The target is a bacterial CHAD domain-containing protein: MAKSPWQQVTDRFGSKEALVKELQGLVEKTDLFVKKFSEAKGLERVSNRKLLRLHRIAKEVQERFGSRAKLIDSILEIEKRAKDADYRKRFEKYTLGRLLDLHEAAERRVRRAEKRARPKA

The starting design is a 77-residue minibinder: QNLSKKEIEKSIKFGEEFLSDNLGVSKKLTRKFLTSLSEKEFIEFSDLLKKMMDNNEVFDKYAPLVQKLMEEFKKSQ

Here is the predicted structure of the unmutated complex.
């Protein structure tokens, strides 16, 4: 039987308050989140499901890329825009979840282009 | 005192969202449950959900009971 969002939070973090505190610590001590997300009181009103999603996203980015900036770097490399500072500024305002979506979309575009570009014998 | 149709629908939508996002209860099941209640029961249950939203200690106290209640209701369907 699948655990409810509430049970998942309780089992993994002990309480909603503990998960919120961990997310607030990530906001304050890492570059994973934009400044507007740093307001601690907003997270206390977020549902258990959304908090779990935020935590999962933050940990995925940390593990796969190391930082928000490196995730943006990876997107720009895939799109061959690594030196375009104006283009980069557009990404620096996005949420972490949106950046992951954009990274995956960029990878899909490259894979589709590779499938269509058949080498001649 | 008397709940309008509009107020009832707002409370049902709140219950659907709250139970789905916090306890993983389907919105369809929540609507079935809430519409099966007497007016008195509906008001009392809605008030409990609002208290749970406003106070984490109340949430933690009643969440297992509400989960069990919805599981038992589902089995009766």
């Amino acid at each position: 039987m699948a655990k409810s969002p509430w049970q998942q939070v309780t089992d993994r973090f002990g309480s909603k308050e503990a998960l919120v505190k961990e997310l607030q610590g990530l906001v304050e001590k890492t570059d994973l989140f934009v400044k507007k997300f740093s307001e601690a009181k907003g997270l206390e009103r977020v549902s258990n499901r959304k908090l779990l999603r935020l935590h999962r996203i933050a940990k995925e980015v940390q593990e796969r890329f190391g930082s928000r900036a490196k995730l943006i770097d990876s997107i720009l490399e895939i799109e061959k825009r690594a030196k375009d500072a104006d283009y980069r500024k557009r990404f620096e305002k996005y949420t972490l979840g949106r950046l992951l979506d954009l990274h995956e979309a960029a990878e899909r575009r490259v894979r589709r282009a590779e499938k269509r570009a058949r080498p001649k014998a | 005192q008397n709940l309008s149709k509009k107020e009832i629908e707002k409370s049902i939508k709140f219950g659907e969202e709250f139970l789905s996002d916090n306890l993983g209860v389907s919105k369809k099941l929540t609507r079935k449950f809430l519409t099966s209640l007497s007016e008195k029961e509906f008001i009392e249950f809605s008030d409990l959900l609002k208290k749970m939203m406003d106070n984490n200690e109340v949430f933690d106290k009643y969440a297992p009971l509400v989960q069990k209640l919805m599981e038992e209701f589902k089995k009766s369907q």

The site centres on target Trp6 and the stretch from Ser47 to Arg49. Binder residues 20 to 23, at the end of helix 1, reach both, while helix 4 lies against Trp6. Nothing here is measured: all structures and outcomes are computed predictions.

Q: What happens with Asp21→Leu in the binder's first helix?

A: The replacement is predicted to impair binding. Asp21 rests on target Ser47 and meets Arg49 through a salt bridge and a backbone hydrogen bond. The leucine candidate cannot be placed reliably, perhaps because a greasy side chain suits this polar spot poorly. The start remains the working design.

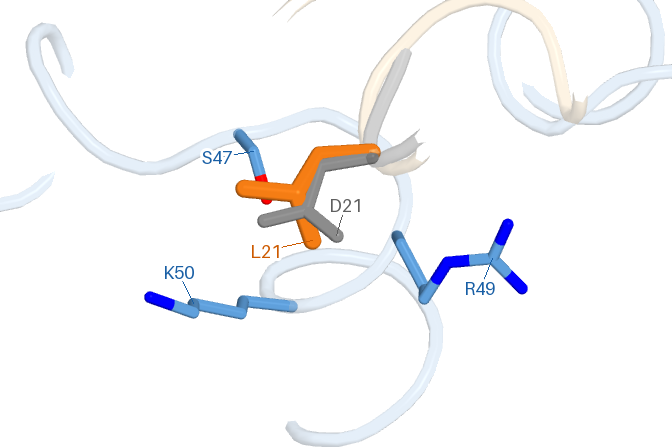
Asp21→Leu overlaid on the earlier pose, with the old side chain gray, the new one orange, and target Ser47, Arg49 and Lys50 blue. These views use one predicted model apiece and draw its polar contacts as dashes; the text counts only contacts that most of the models share.

Q: How do Asn22→Ile and Leu23→Phe fare together?

A: This candidate is a poorer predicted binder, with an uncertain pose, and is dropped. Asn22 hydrogen-bonds to target Asn48 and the Trp6 backbone, while Leu23 leans on Trp6. Isoleucine lacks asparagine's polar amide, but the pair does not show which replacement is responsible.

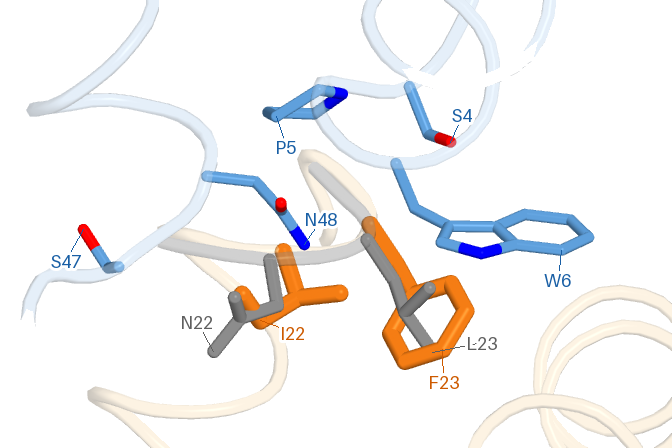
Asn22→Ile and Leu23→Phe overlaid on the earlier pose, near target Trp6, Ser47 and Asn48.

Q: What about Gly24→Ala, in the loop after helix 1?

A: Predicted affinity decreases, so glycine stays. It only grazes target Ser4, Pro5 and Arg49, and the candidate has no dependable pose, so contacts explain little. The turn may need a backbone shape that glycine adopts more easily.

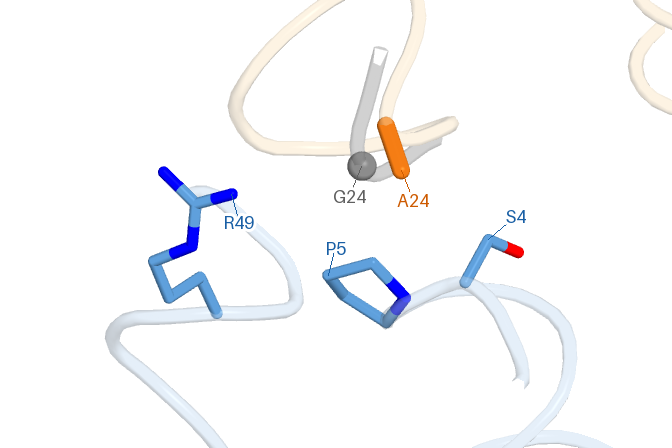
Gly24→Ala beside target Ser4, Pro5 and Arg49.

Q: What does Asp60→Met do in helix 4?

A: The modelled interaction gets weaker, and the replacement is set aside. Asp60 merely brushes target Trp6 here, which does not explain why the methionine candidate finds no clear placement.

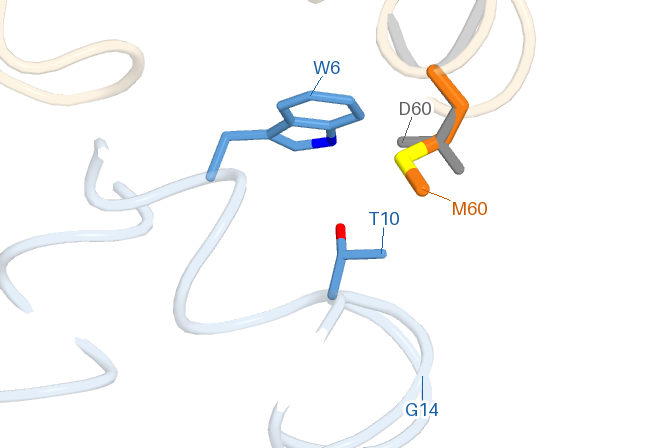
Asp60→Met overlaid on the earlier pose, near target Trp6, Thr10 and Gly14.

Q: And Gln1→Ser with Gln67→Lys?

A: The pair is predicted to weaken binding and is not kept. Gln1 has no lasting target contact, whereas Gln67, in helix 4, hydrogen-bonds to target Ser4 and lies against Trp6 and Gln7. That makes position 67 the likelier cause, though neither replacement is isolated and the new pose is unreliable.

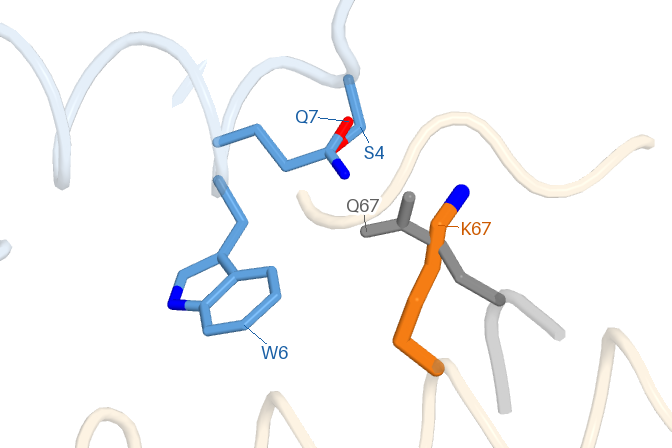
Gln67→Lys beside target Ser4, Trp6 and Gln7.

Q: What if Asp21→Leu is combined with Leu23→Val?

A: The result is a poorer predicted binder than the start, which remains the working design. No trustworthy pose emerges. Leucine cannot form the salt bridge to target Arg49, and valine has less reach toward Trp6. Since Asp21→Leu is unfavorable alone, valine's share is unknown.

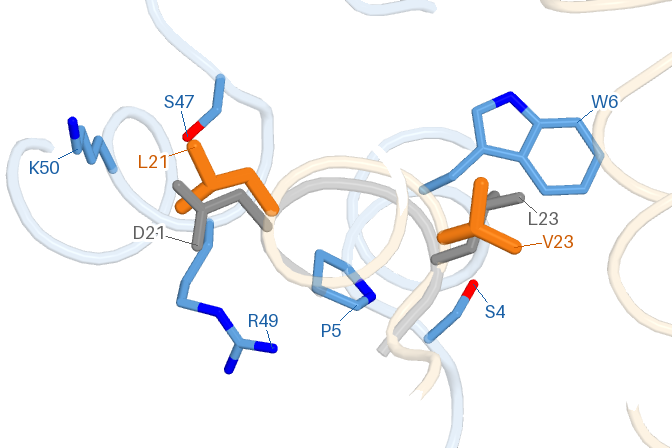
Asp21→Leu and Leu23→Val overlaid on the earlier pose, near target Trp6, Ser47 and Arg49.

Q: What comes of Met53→Arg in helix 3 with Glu57→Lys in helix 4?

A: Predicted affinity increases greatly, and this becomes the working design. Neither old residue touches the target consistently. Now Arg53 lies against target Arg45, despite their like charges, and Lys57 against Glu17. Binder Asn56 also reaches Glu17, and binder Phe59 trades target Trp6 for Lys16. Reversing the charge at position 57 plausibly helps helix 4 approach the acidic Glu17, but the credit belongs to the pair.

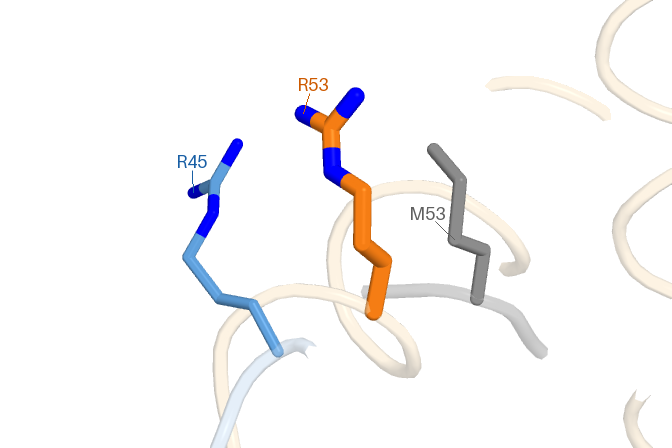
Met53→Arg beside target Arg45.

Q: How does Leu23→Phe do as a single replacement?

A: It is predicted to improve binding and is carried forward. Both side chains contact target Trp6, but an aromatic ring probably offers the indole a broader surface. Nearby, binder Asp21 picks up contact with target Ser47. A replacement from an unfavorable pair can thus help alone, although the surrounding design has also changed.

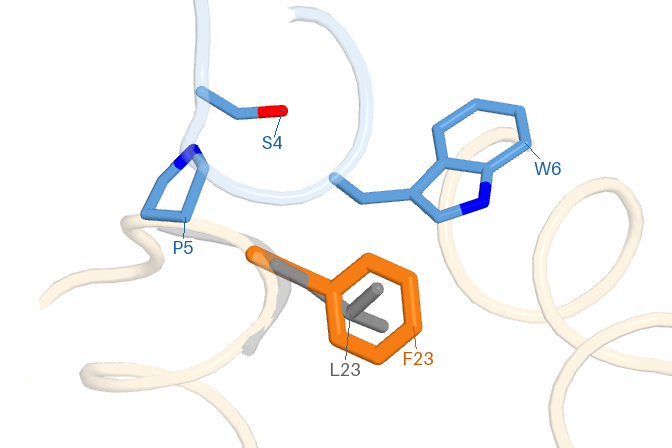
Leu23→Phe beside target Ser4, Pro5 and Trp6.

Q: What is the effect of Asp21→Ser?

A: Predicted affinity is about the same, and the working design keeps aspartate. Serine loses the salt bridge to target Arg49 and the contact with Ser47, yet preserves the backbone hydrogen bond to Arg49. The charge therefore seems dispensable here, and leucine's earlier trouble may lie in its nonpolar bulk.

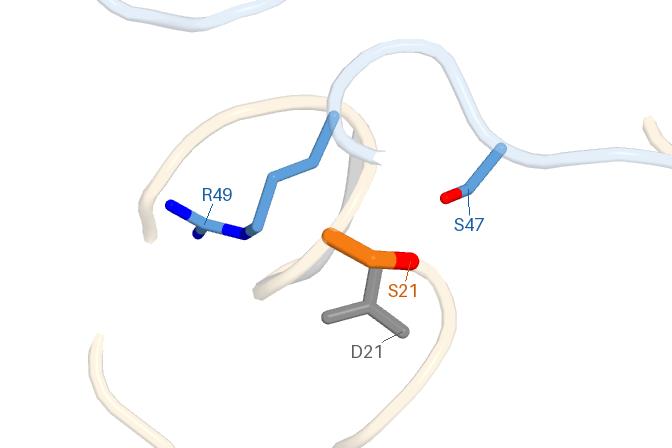
Asp21→Ser beside target Ser47 and Arg49.

Q: And next door, Asn22→Leu?

A: The modelled interaction gets much weaker, so asparagine stays. It sits against target Ser47 and hydrogen-bonds to the backbones of Trp6 and Asn48, linking two parts of the site. Leucine is similar in size but makes no side-chain hydrogen bonds, which may be why this candidate has no settled pose.

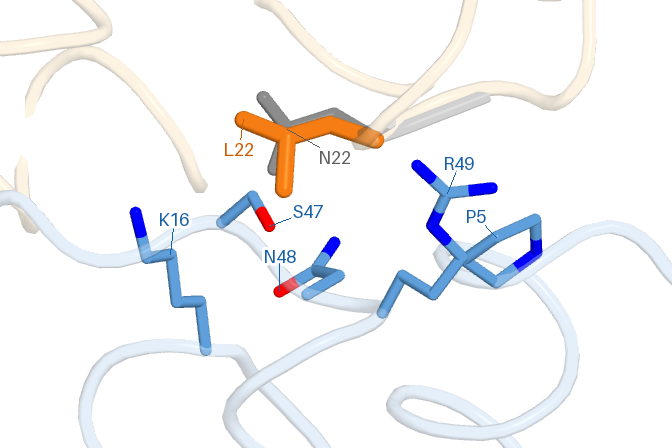
Asn22→Leu overlaid on the earlier pose, near target Pro5, Ser47 and Asn48.

Q: What do Phe59→Trp and Glu71→Arg do together in helix 4?

A: They are predicted to impair binding severely and are discarded. Phe59 nestles against target Lys16 and Asn48, whereas tryptophan contacts Trp6 instead, and binder Asn56 loses its hold on target Glu17 and Glu44. Arg71 hydrogen-bonds to target Gln7, which Glu71 hardly reaches, but that does not rescue the pair.

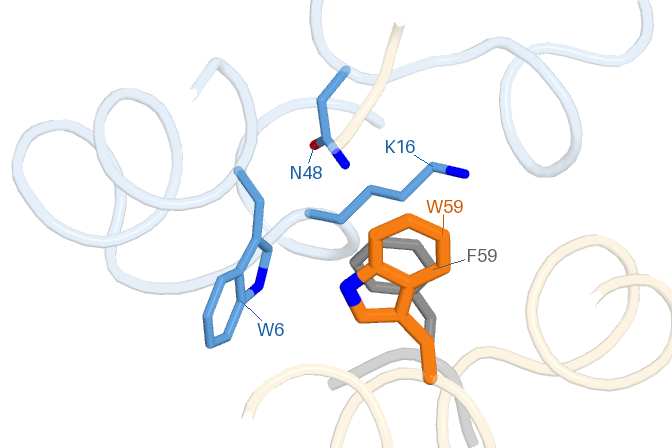
Phe59→Trp beside target Trp6, Lys16 and Asn48.

Q: How about Phe23→Tyr with Phe59→Leu?

A: This is a far poorer predicted binder, and both phenylalanines stay. Tyr23 still meets target Trp6, but Leu59 only skims Trp6, Lys16 and Asn48. Binder Asn56 gains a hydrogen bond to target Lys16 while losing its packing against Glu17 and Glu44. Leucine may underfill the space, though tyrosine's hydroxyl could also contribute.

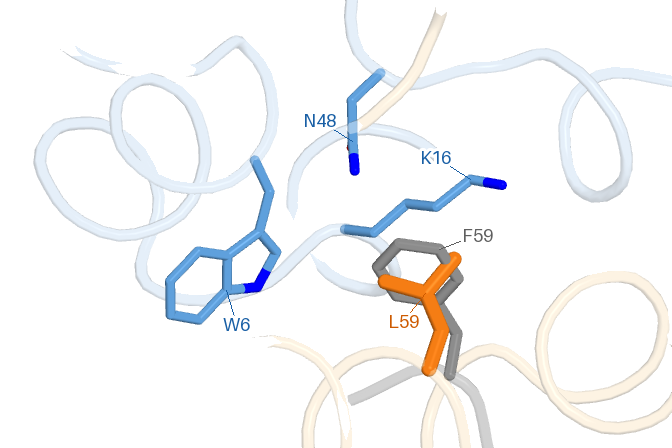
Phe59→Leu beside target Trp6, Lys16 and Asn48.

Q: What does Phe59→Trp do alone?

A: Predicted affinity decreases sharply, even without Arg71, and the candidate is dropped. The ring again exchanges target Lys16 and Asn48 for Trp6. Binder Asn56 and Asp60 lose hydrogen bonds to the backbones of target Glu44 and Lys16, respectively. Together with the leucine candidate, this suggests a space sized for phenylalanine.

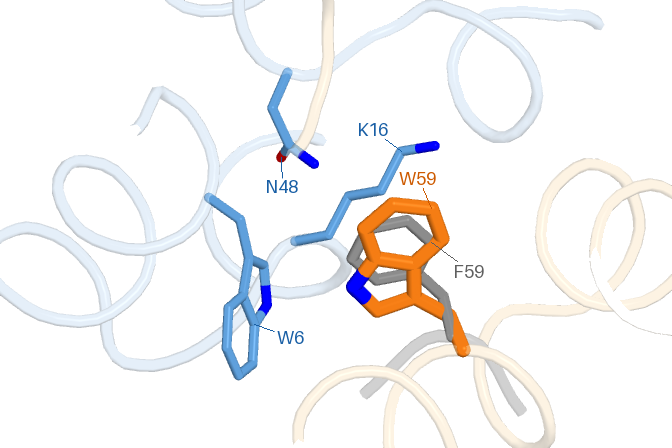
Phe59→Trp as a single replacement, with target Trp6, Lys16 and Asn48.

Q: What follows from Asp60→Ile?

A: It is predicted to weaken binding greatly and is not adopted. In the working design, Asp60 lies against target Ser15 and Lys16 and hydrogen-bonds to the backbones of Lys16 and Glu17. Isoleucine's side chain cannot accept such bonds, a likely reason that the pose becomes uncertain.

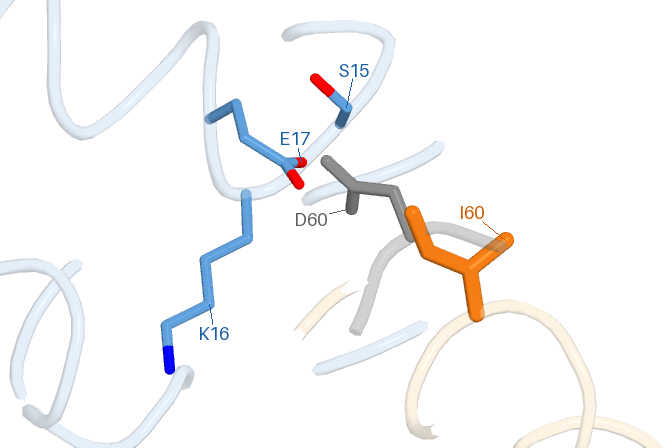
Asp60→Ile beside target Ser15, Lys16 and Glu17.

Q: How does Asn56→Pro fare near the start of helix 4?

A: The modelled interaction gets stronger, and proline joins the working design. It keeps asparagine's packing against target Glu17 and Glu44 but gives up the Lys16 contact and the hydrogen bond to the Glu44 backbone. Contacts alone do not explain the gain. Proline often suits a helix's first turn and may steady it here.

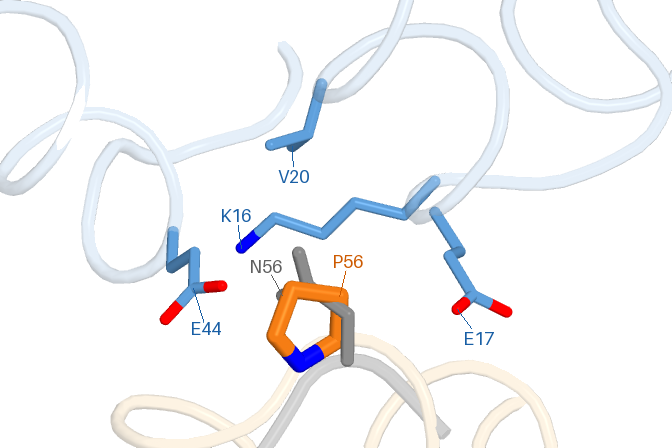
Asn56→Pro beside target Lys16, Glu17, Val20 and Glu44.

Q: What happens with Asp60→Asn?

A: The candidate is a much poorer predicted binder, so aspartate stays. Asparagine removes a like charge near target Glu17, yet loses the hydrogen bonds to the target backbone and scarcely reaches Ser15, Lys16 or Glu17. Binder Lys57 also leaves Glu17. The carboxylate's grip on backbone NH groups apparently outweighs the nearby repulsion.

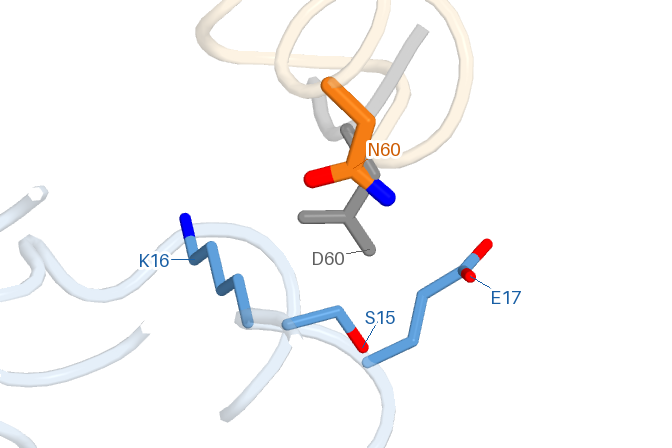
Asp60→Asn beside target Ser15, Lys16 and Glu17.

Q: What about Ser20→Asn in helix 1?

A: Predicted binding is essentially unchanged, and serine is retained. Both residues hydrogen-bond to target Arg49 through their backbone. Asparagine adds a side-chain bond to it, which may merely replace bonds to water.

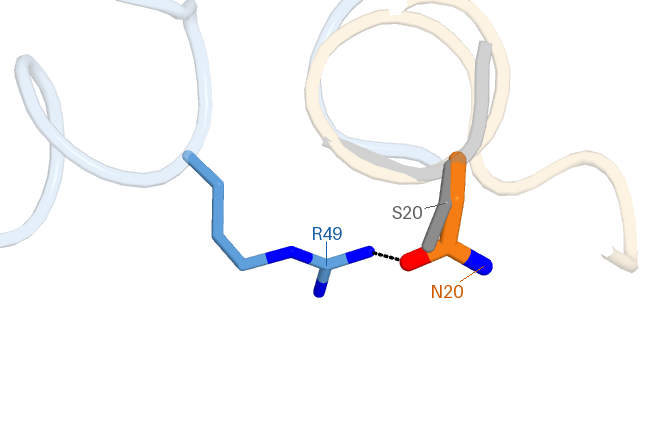
Ser20→Asn beside target Arg49.

The best design overall, a far better predicted binder than the start, carries Leu23→Phe, Met53→Arg, Asn56→Pro and Glu57→Lys: QNLSKKEIEKSIKFGEEFLSDNFGVSKKLTRKFLTSLSEKEFIEFSDLLKKMRDNPKVFDKYAPLVQKLMEEFKKSQ

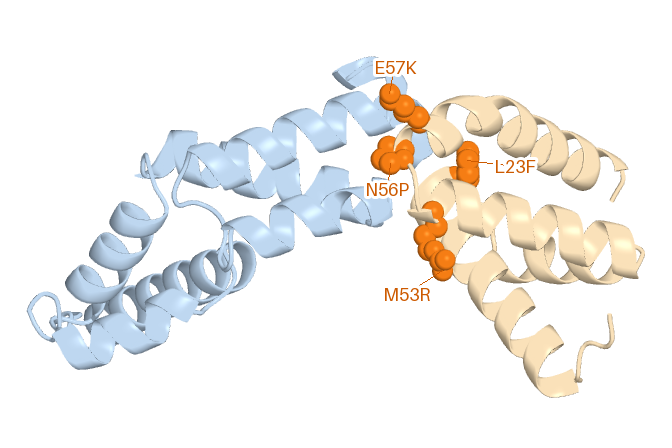
The final complex, with the target pale blue, the binder pale orange, and side chains that differ from the start as orange spheres.

The predictions favor a binder that surrounds target Trp6 with Phe23, Phe59, Ala63, Pro64 and Gln67 while hydrogen-bonding to the target backbone nearby. Around the end of helix 1, they favor a small polar residue at 21, asparagine at 22 and glycine at 24, with serine or asparagine tolerated at 20. In helix 4, they favor proline at 56, phenylalanine at 59 against target Lys16 and Asn48, and aspartate at 60 for the backbones of Lys16 and Glu17. Binder Arg53 and Lys57 are favored as a pair, and binder Asp54 forms a salt bridge with target Arg45.

The predictions argue against nonpolar replacements at 21, 22 and 60, even asparagine at 60, and tryptophan at 59. Leucine at 59 and lysine at 67 are also suspect, though each appears only alongside another replacement.